Interviewer: The target is a SAF domain-containing protein from Chloroflexota.

Its sequence is: MRSPIRVYTLSYLISGRFASSEAFLTWVNNPNKQTLDLTDAHITALDPQAKLGSVAQPMVTVPKGQIVAIGITTPGEDALLSLPSRAELAVLYTPRYVIQGYLHPSGDMLLSNLLNVMGGAFIPVTHVQLHALVPTREVSGDTARLMMVNRAFVDCYHPRL

The starting minibinder is: SYVPKMIPIIEKYIPEFNAQRGKREPERKAEIERLYRQLKAADPGDLARQTRLIRQLLFLTLS

Computed backbone of the complex, before any changes:
């Protein structure tokens, strides 16, 4: 079964199903895979004043570089178990969204050092609440059990006390 | 629409802040209360002001 995902860009929410035989977490941080394919897709303009609000497409391709975050509401248990067991509640700030969830640093690593040590472009964050910082269509209080957040869009982050 | 969906979210974060940080950060608690009153009193047609207040409340409660 293909997993339902929600792809957040600066301009669109793109929902659909992951259209690849490769496991999603392997695909996301594989540097040789530069696009993400979704089937049964819906493209929603985040700007509530956009004339075209939402369109359906049987297949959509999204360049990874345009992705702020990917929300996965029903991740496989093996994906969650692959994360370090330590969980630190944090807030990540992007140009359009505030993302609250748990970061998973290894060992005794300071949370401030996470991005110095972590490989891959996408940060796994769990038990996520995502909030739009500007008026948007549909995205006000989205949640996900797992969200892969593109580090290139994170303006800053800190632990939530 | 954006504002009506964000108000319950703000109303969740305020008591979380008060329970965990309210005694340690009384000035921030007071500012959160002041901004929340302004949000509740804001003209529903003034989306720009409501959005600014929501952003400020998110920042104060989460940071």
């Amino acid at each position: 079964m293909r997993s339902p995902i929600r792809v957040y860009t600066l301009s669109y929410l793109i929902s659909g199903r992951f259209a690849s035989s490769e496991a999603f977490l392997t695909w996301v941080n594989n540097p040789n895979k530069q696009t993400l394919d979704l089937t049964d897709a819906h493209i929603t303009a985040l700007d509530p004043q956009a004339k075209l609000g939402s369109v359906a497409q049987p297949m959509v391709t999204v360049p990874k570089g345009q992705i702020v975050a990917i929300g996965i509401t029903t991740p496989g248990e093996d994906a969650l178990l692959s994360l370090p067991s330590r969980a630190e509640l944090a807030v990540l700030y992007t140009p359009r969204y505030v993302i609250q969830g748990y970061l998973h640093p290894s060992g005794d690593m300071l949370l401030s050092n996470l991005l110095n040590v972590m490989g891959g472009a996408f940060i796994p964050v769990t038990h996520v609440q995502l909030h739009a910082l500007v008026p948007t269509r549909e995205v006000s209080g989205d949640t996900a059990r797992l969200m892969m957040v593109n580090r290139a869009f994170v303006d800053c982050y800190h632990p939530r006390l | 629409s954006y504002v009506p969906k964000m108000i319950p979210i703000i109303e969740k974060y305020i008591p979380e802040f008060n329970a965990q940080r309210g005694k340690r950060e009384p000035e921030r608690k007071a500012e959160i209360e002041r901004l929340y009153r302004q949000l509740k009193a804001a003209d529903p047609g003034d989306l720009a002001r409501q959005t600014r207040l929501i952003r400020q409340l998110l920042f104060l409660t989460l940071s």

Designer: Every structure and binding effect discussed here is predicted by computation, not measured.

Interviewer: What does Y2→W + I9→Y do in the binder's first helix?

Designer: Predicted affinity increases. Binder Y2 lies against target A132, V134 and P135 and hydrogen-bonds to the A132 backbone. Tryptophan keeps all that, reaches L133 and S140, and adds a bond to the V134 backbone. Y9 extends beyond isoleucine's contact with target H131 to Q129 and G141, though binder Y13 loses its hold on target Q100 and R160. The larger rings probably cover more surface, but neither can be credited alone. Both substitutions carry forward.

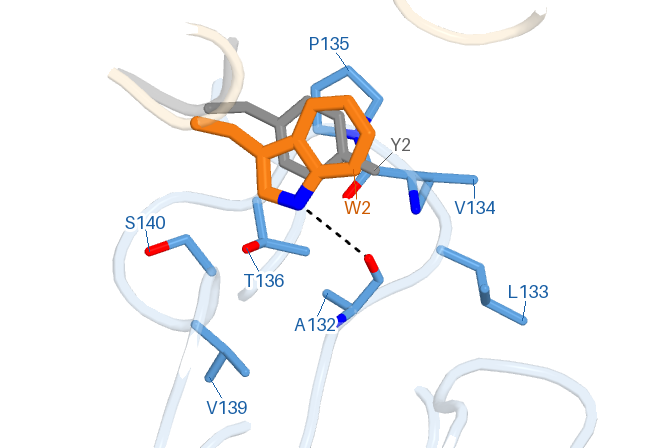
Y2→W beside target A132 to P135 and S140, with the old side chain gray, the new one orange and the target blue. Here and below, any dashes link polar atoms that lie close in one sampled model; only those that persist from model to model count as bonds in the text.

Interviewer: How about K5→R + L62→M?

Designer: This mutant is expected to be a weaker binder. R5 adds hydrogen bonds to the target backbone at T136 and E138, while M62, in helix 3, shifts from target V91 toward V98, Q100 and H131. However, binder E16 loses its salt bridge to target R160, and binder R21 comes near that same positive charge. The poorer electrostatics may outweigh the new bonds.

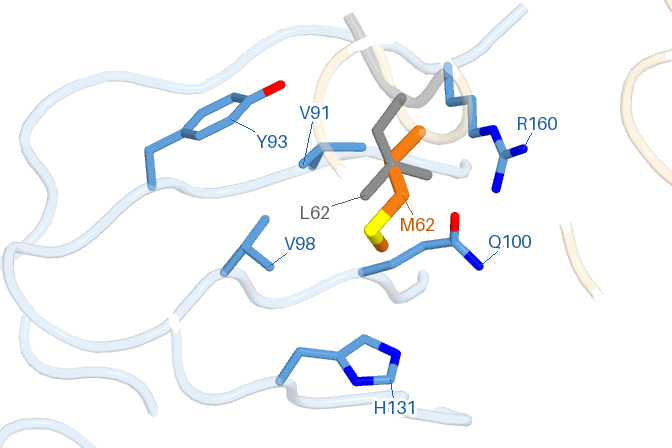
L62→M among target V91, V98, Q100, H131 and R160.

Interviewer: And W2→F + K5→W + E16→W + T61→Q?

Designer: Predicted affinity decreases sharply, and no reliable complex emerges. Phenylalanine lacks the ring NH that W2 can offer the target backbone, and tryptophan cannot replace E16's salt bridge to target R160. Either loss could matter, but the substitutions cannot be separated.

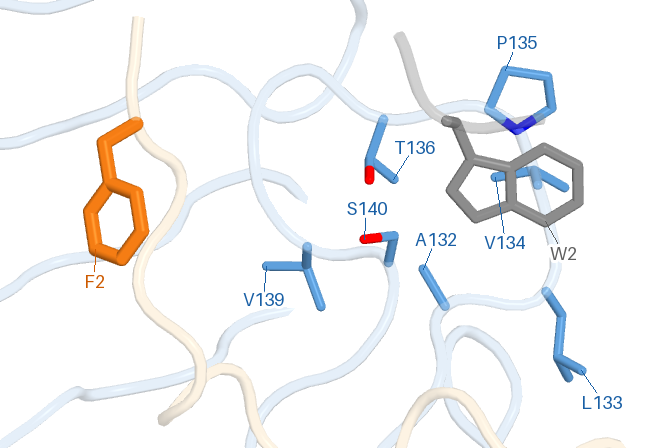
W2→F laid onto the earlier design's pose, near target A132 to P135.

Interviewer: What happens with R55→N + L58→E in helix 3?

Designer: It is expected to hurt badly, leaving the binder's placement uncertain. In the best design so far, R55 hydrogen-bonds to the target's L133 backbone and L58 rests against target H131. Asparagine may be too short for that bond, and glutamate would bring a charge near the target's nonpolar V98 and L133.

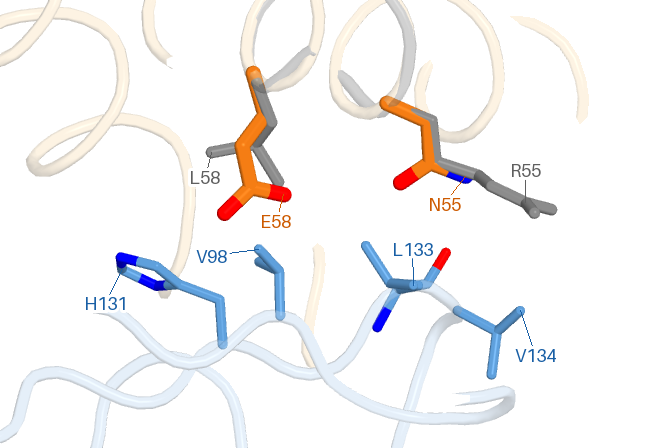
R55→N + L58→E laid onto the earlier design's pose, near target V98, H131 and L133.

Interviewer: What about P15→A + R55→Q?

Designer: The pair is expected to help. Q55 keeps the hydrogen bond to the target's L133 backbone, so that bond needs no positive charge, although packing around positions 55 and 58 loosens. Position 15 has no lasting target contact either way, but alanine suits a helix better than proline and may steady helix 1. This becomes the best design so far.

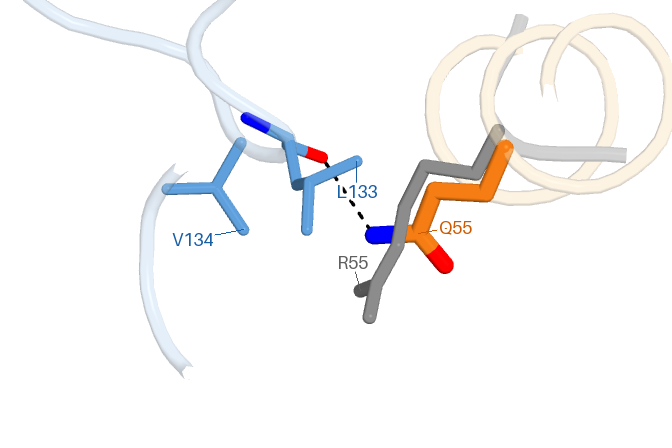
R55→Q beside target L133 and V134.

Interviewer: How does Y9→W + Y13→L fare?

Designer: It is expected to be a much weaker binder. Y13 both lies against target H131 and hydrogen-bonds to it, whereas leucine only grazes it. W9 trades target Q129 for T143, and binder W2 loses its bond to the target's A132 backbone. I infer that helix 1 sits less well overall.

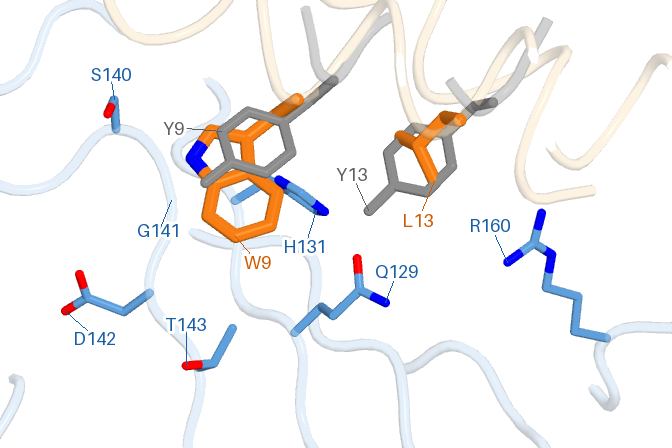
Y9→W + Y13→L near target Q129, H131, G141 and T143.

Interviewer: And L58→F + S63→F, toward the binder's C-terminus?

Designer: Predicted affinity decreases greatly. Both rings gain contacts over their predecessors, F58 with target H131 and L133, and F63 with target Y93 and H158. Meanwhile binder M6 loses target H131, and binder Y9 loses target Q129. The extra bulk may displace helix 1, so added contact need not mean a better fit.

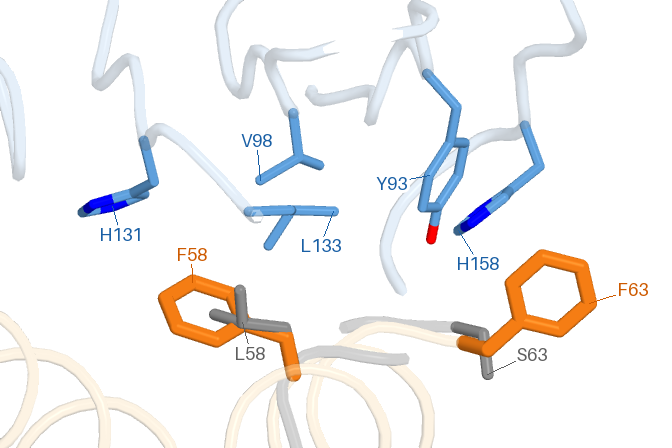
L58→F + S63→F near target Y93, H131, L133 and H158.

Interviewer: What comes of M6→V + Q20→L + R21→Y + L62→G?

Designer: These are expected to hurt severely, and the model finds no dependable arrangement. Binder Q20 and R21 only skim target L161, so the likelier causes lie elsewhere. Valine shortens M6's reach toward target H131 and S140, and glycine removes the side chain that meets target V91 and R160.

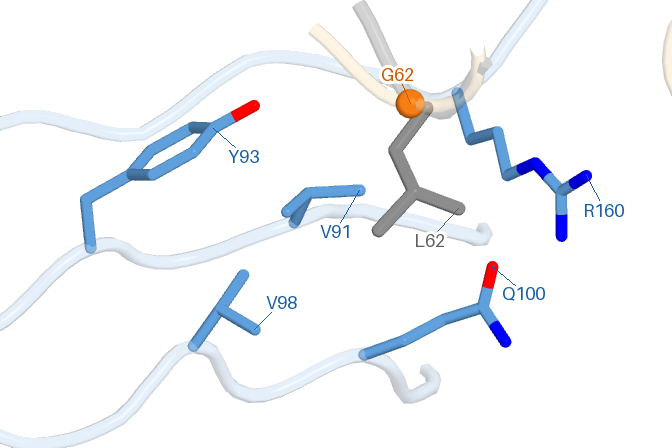
L62→G laid onto the earlier design's pose, near target V91, V98 and R160.

Interviewer: What about E16→R + F59→L + T61→R + S63→N?

Designer: Predicted affinity decreases steeply, with no trustworthy structure to inspect. Binder F59, T61 and S63 touch the target only lightly, but E16 pairs with target R160. Reversing that charge and adding another arginine at 61 plausibly turns attraction into repulsion.

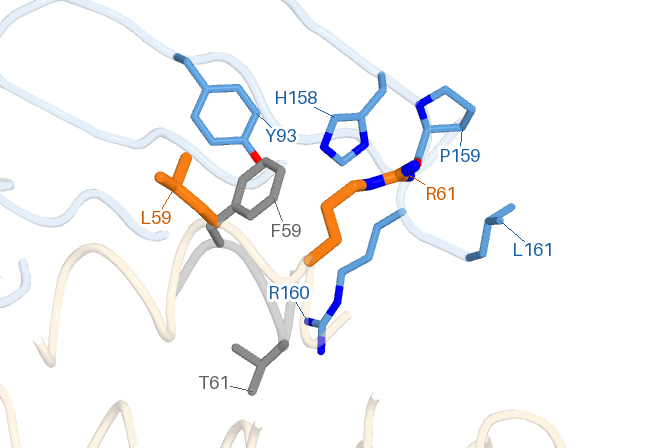
F59→L + T61→R laid onto the earlier design's pose, near target Y93, H158 and R160.

Interviewer: How does W2→F + Y13→N + R21→L + S63→H turn out?

Designer: A far weaker binder is expected, and its position is unresolved. The substitutions at 21 and 63 are peripheral. The others shrink the rings that cover the target's A132 to P135 stretch and H131, which may loosen helix 1 at both sites.

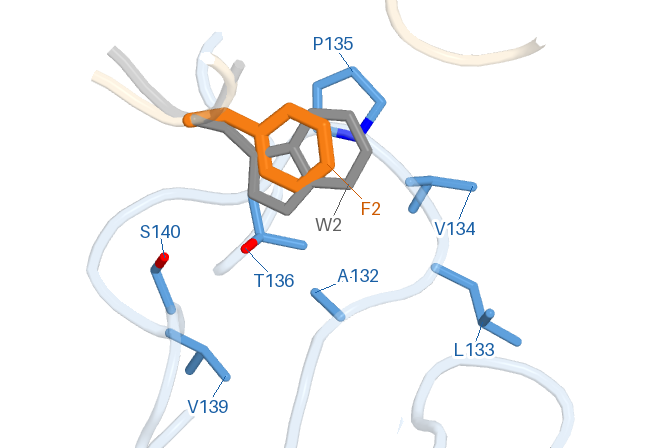
W2→F with target A132 to P135 and S140.

Interviewer: And Y13→F + E16→K + F59→M + L62→M?

Designer: Again predicted affinity decreases heavily, without a credible complex. Phenylalanine keeps Y13's ring but drops the hydroxyl available to target H131, and lysine puts a positive charge opposite target R160. Those look more disruptive than the methionines, though nothing here isolates them.

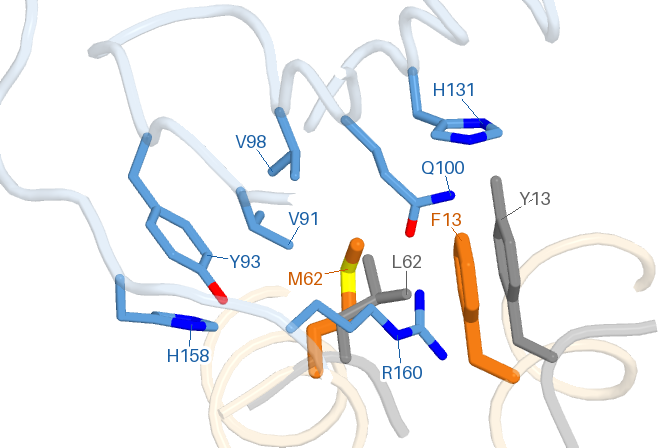
Y13→F + L62→M near target V91, Q100, H131 and R160.

Interviewer: What does Y13→M + L47→W do?

Designer: It is expected to hurt considerably, and the docking becomes uncertain. Methionine offers target H131 neither a ring nor a hydroxyl. Binder L47, in helix 3, sits against target P135, which binder W2 also touches, so another tryptophan might crowd that spot.

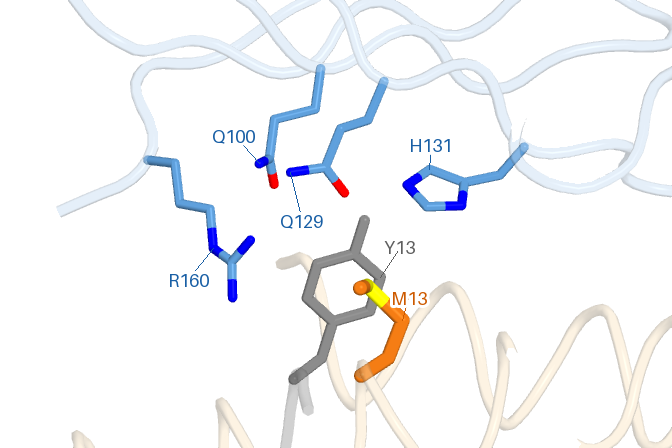
Y13→M near target Q100, Q129, H131 and R160.

Interviewer: What about Y9→F + L62→V?

Designer: This mutant is expected to be a much weaker binder. F9 still meets target Q129, H131 and G141, and V62 still meets target V91 and R160, so the contacts do not explain it. The missing hydroxyl could matter, as could valine's smaller size and poorer fit to a helix.

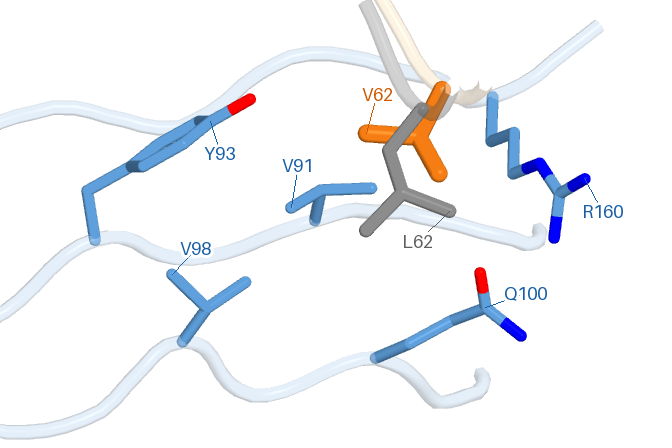
L62→V beside target V91, V98 and R160.

Interviewer: And M6→R + Y13→I?

Designer: Predicted affinity decreases markedly, and no binding mode is convincing. Both original residues lie against target H131. Arginine brings a charge into that packed area, while isoleucine gives up the ring and its hydrogen bond. Every mutant replacing Y13 has fared badly, though always with other substitutions alongside.

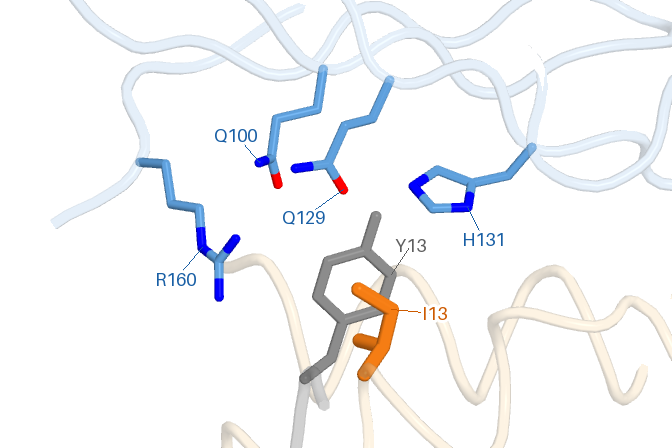
Y13→I near target Q100, Q129, H131 and R160.

Interviewer: How does P4→E + K5→S + Q50→R + Q56→E fare?

Designer: A stronger binder is expected. Serine gives up most of K5's contact with target S140, and the other positions have no persistent target contact before or after, so the contacts do not account for the gain. Replacing proline or rebalancing surface charge might favor the binder's fold. All four carry forward.

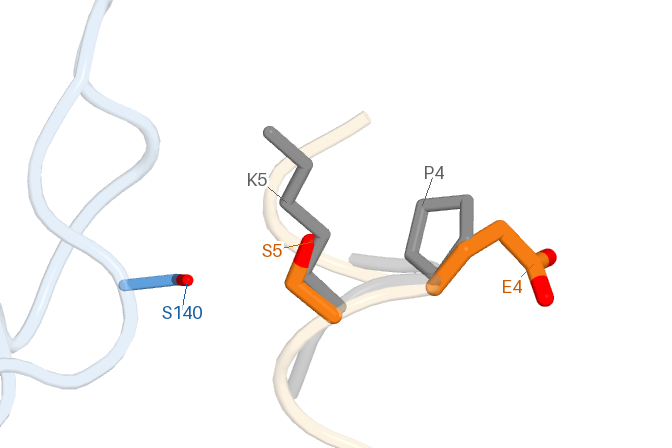
P4→E + K5→S with target S140.

Interviewer: What happens with Q55→E + F59→I?

Designer: The pair is expected to hurt substantially. Q55's amide can donate a hydrogen bond to the target's L133 backbone. Glutamate's carboxylate cannot, and the bond disappears. F59 rests against target Y93 in the best design so far, and isoleucine hardly reaches it. Both losses may contribute.

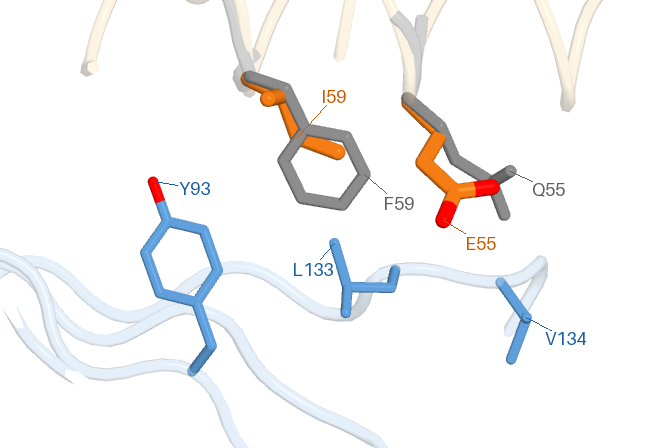
Q55→E + F59→I near target Y93, L133 and V134.

Interviewer: And Q20→L + F59→S?

Designer: Predicted affinity decreases. Binder Q20 only brushes target L161, and leucine makes no lasting contact. Serine abandons F59's contact with target Y93, which seems the likelier cause. The drop is smaller than in the previous mutant, hinting that losing Q55 adds a cost of its own.

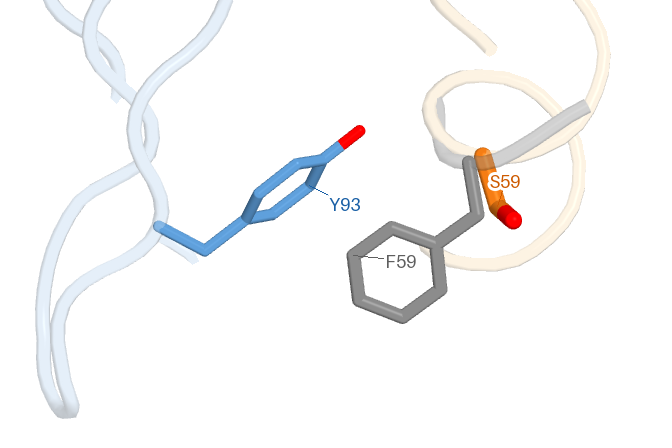
F59→S beside target Y93.

Interviewer: Which design is best overall?

Designer: The one carrying Y2→W + P4→E + K5→S + I9→Y + P15→A + Q50→R + R55→Q + Q56→E. It is expected to be a much stronger binder than the start, and its interface is predicted with confidence.

Its sequence is: SWVESMIPYIEKYIAEFNAQRGKREPERKAEIERLYRQLKAADPGDLARRTRLIQELLFLTLS

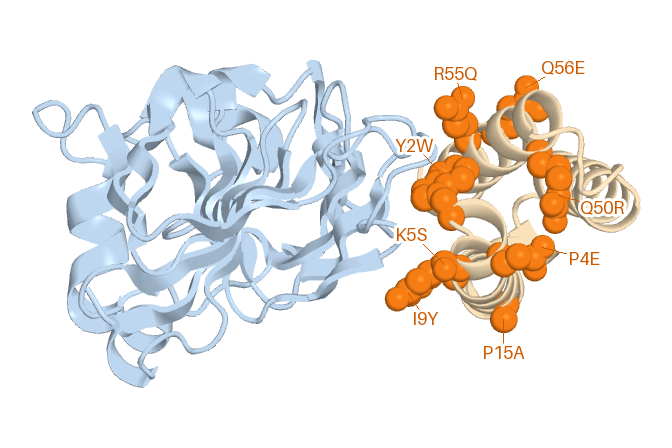
The whole final complex, with the target pale blue, the binder pale orange and side chains that differ from the start as orange spheres.

Interviewer: What does this target want from a binder?

Designer: On helix 1, the predictions favor tryptophan at 2, covering the target's A132 to P135 stretch and bonding to its backbone. They favor M6, Y9 and Y13 around target H131, with Y13 supplying a hydrogen bond, and an acidic residue at 16 facing target R160.

On helix 3, they favor L47 and T51 against target P135, a donor such as glutamine at 55 for the target's L133 backbone, an aromatic ring at 59 against target Y93, and leucine at 62 beside target V91 and R160. Away from the interface, the favored design replaces both prolines in helix 1.

Since substitutions come in groups, each preference is an inference. The predictions argue against positive charge near target R160, acidic residues at binder 55 or 58, shrinking the main contact residues, and adding bulk at binder 47, 58 or 63.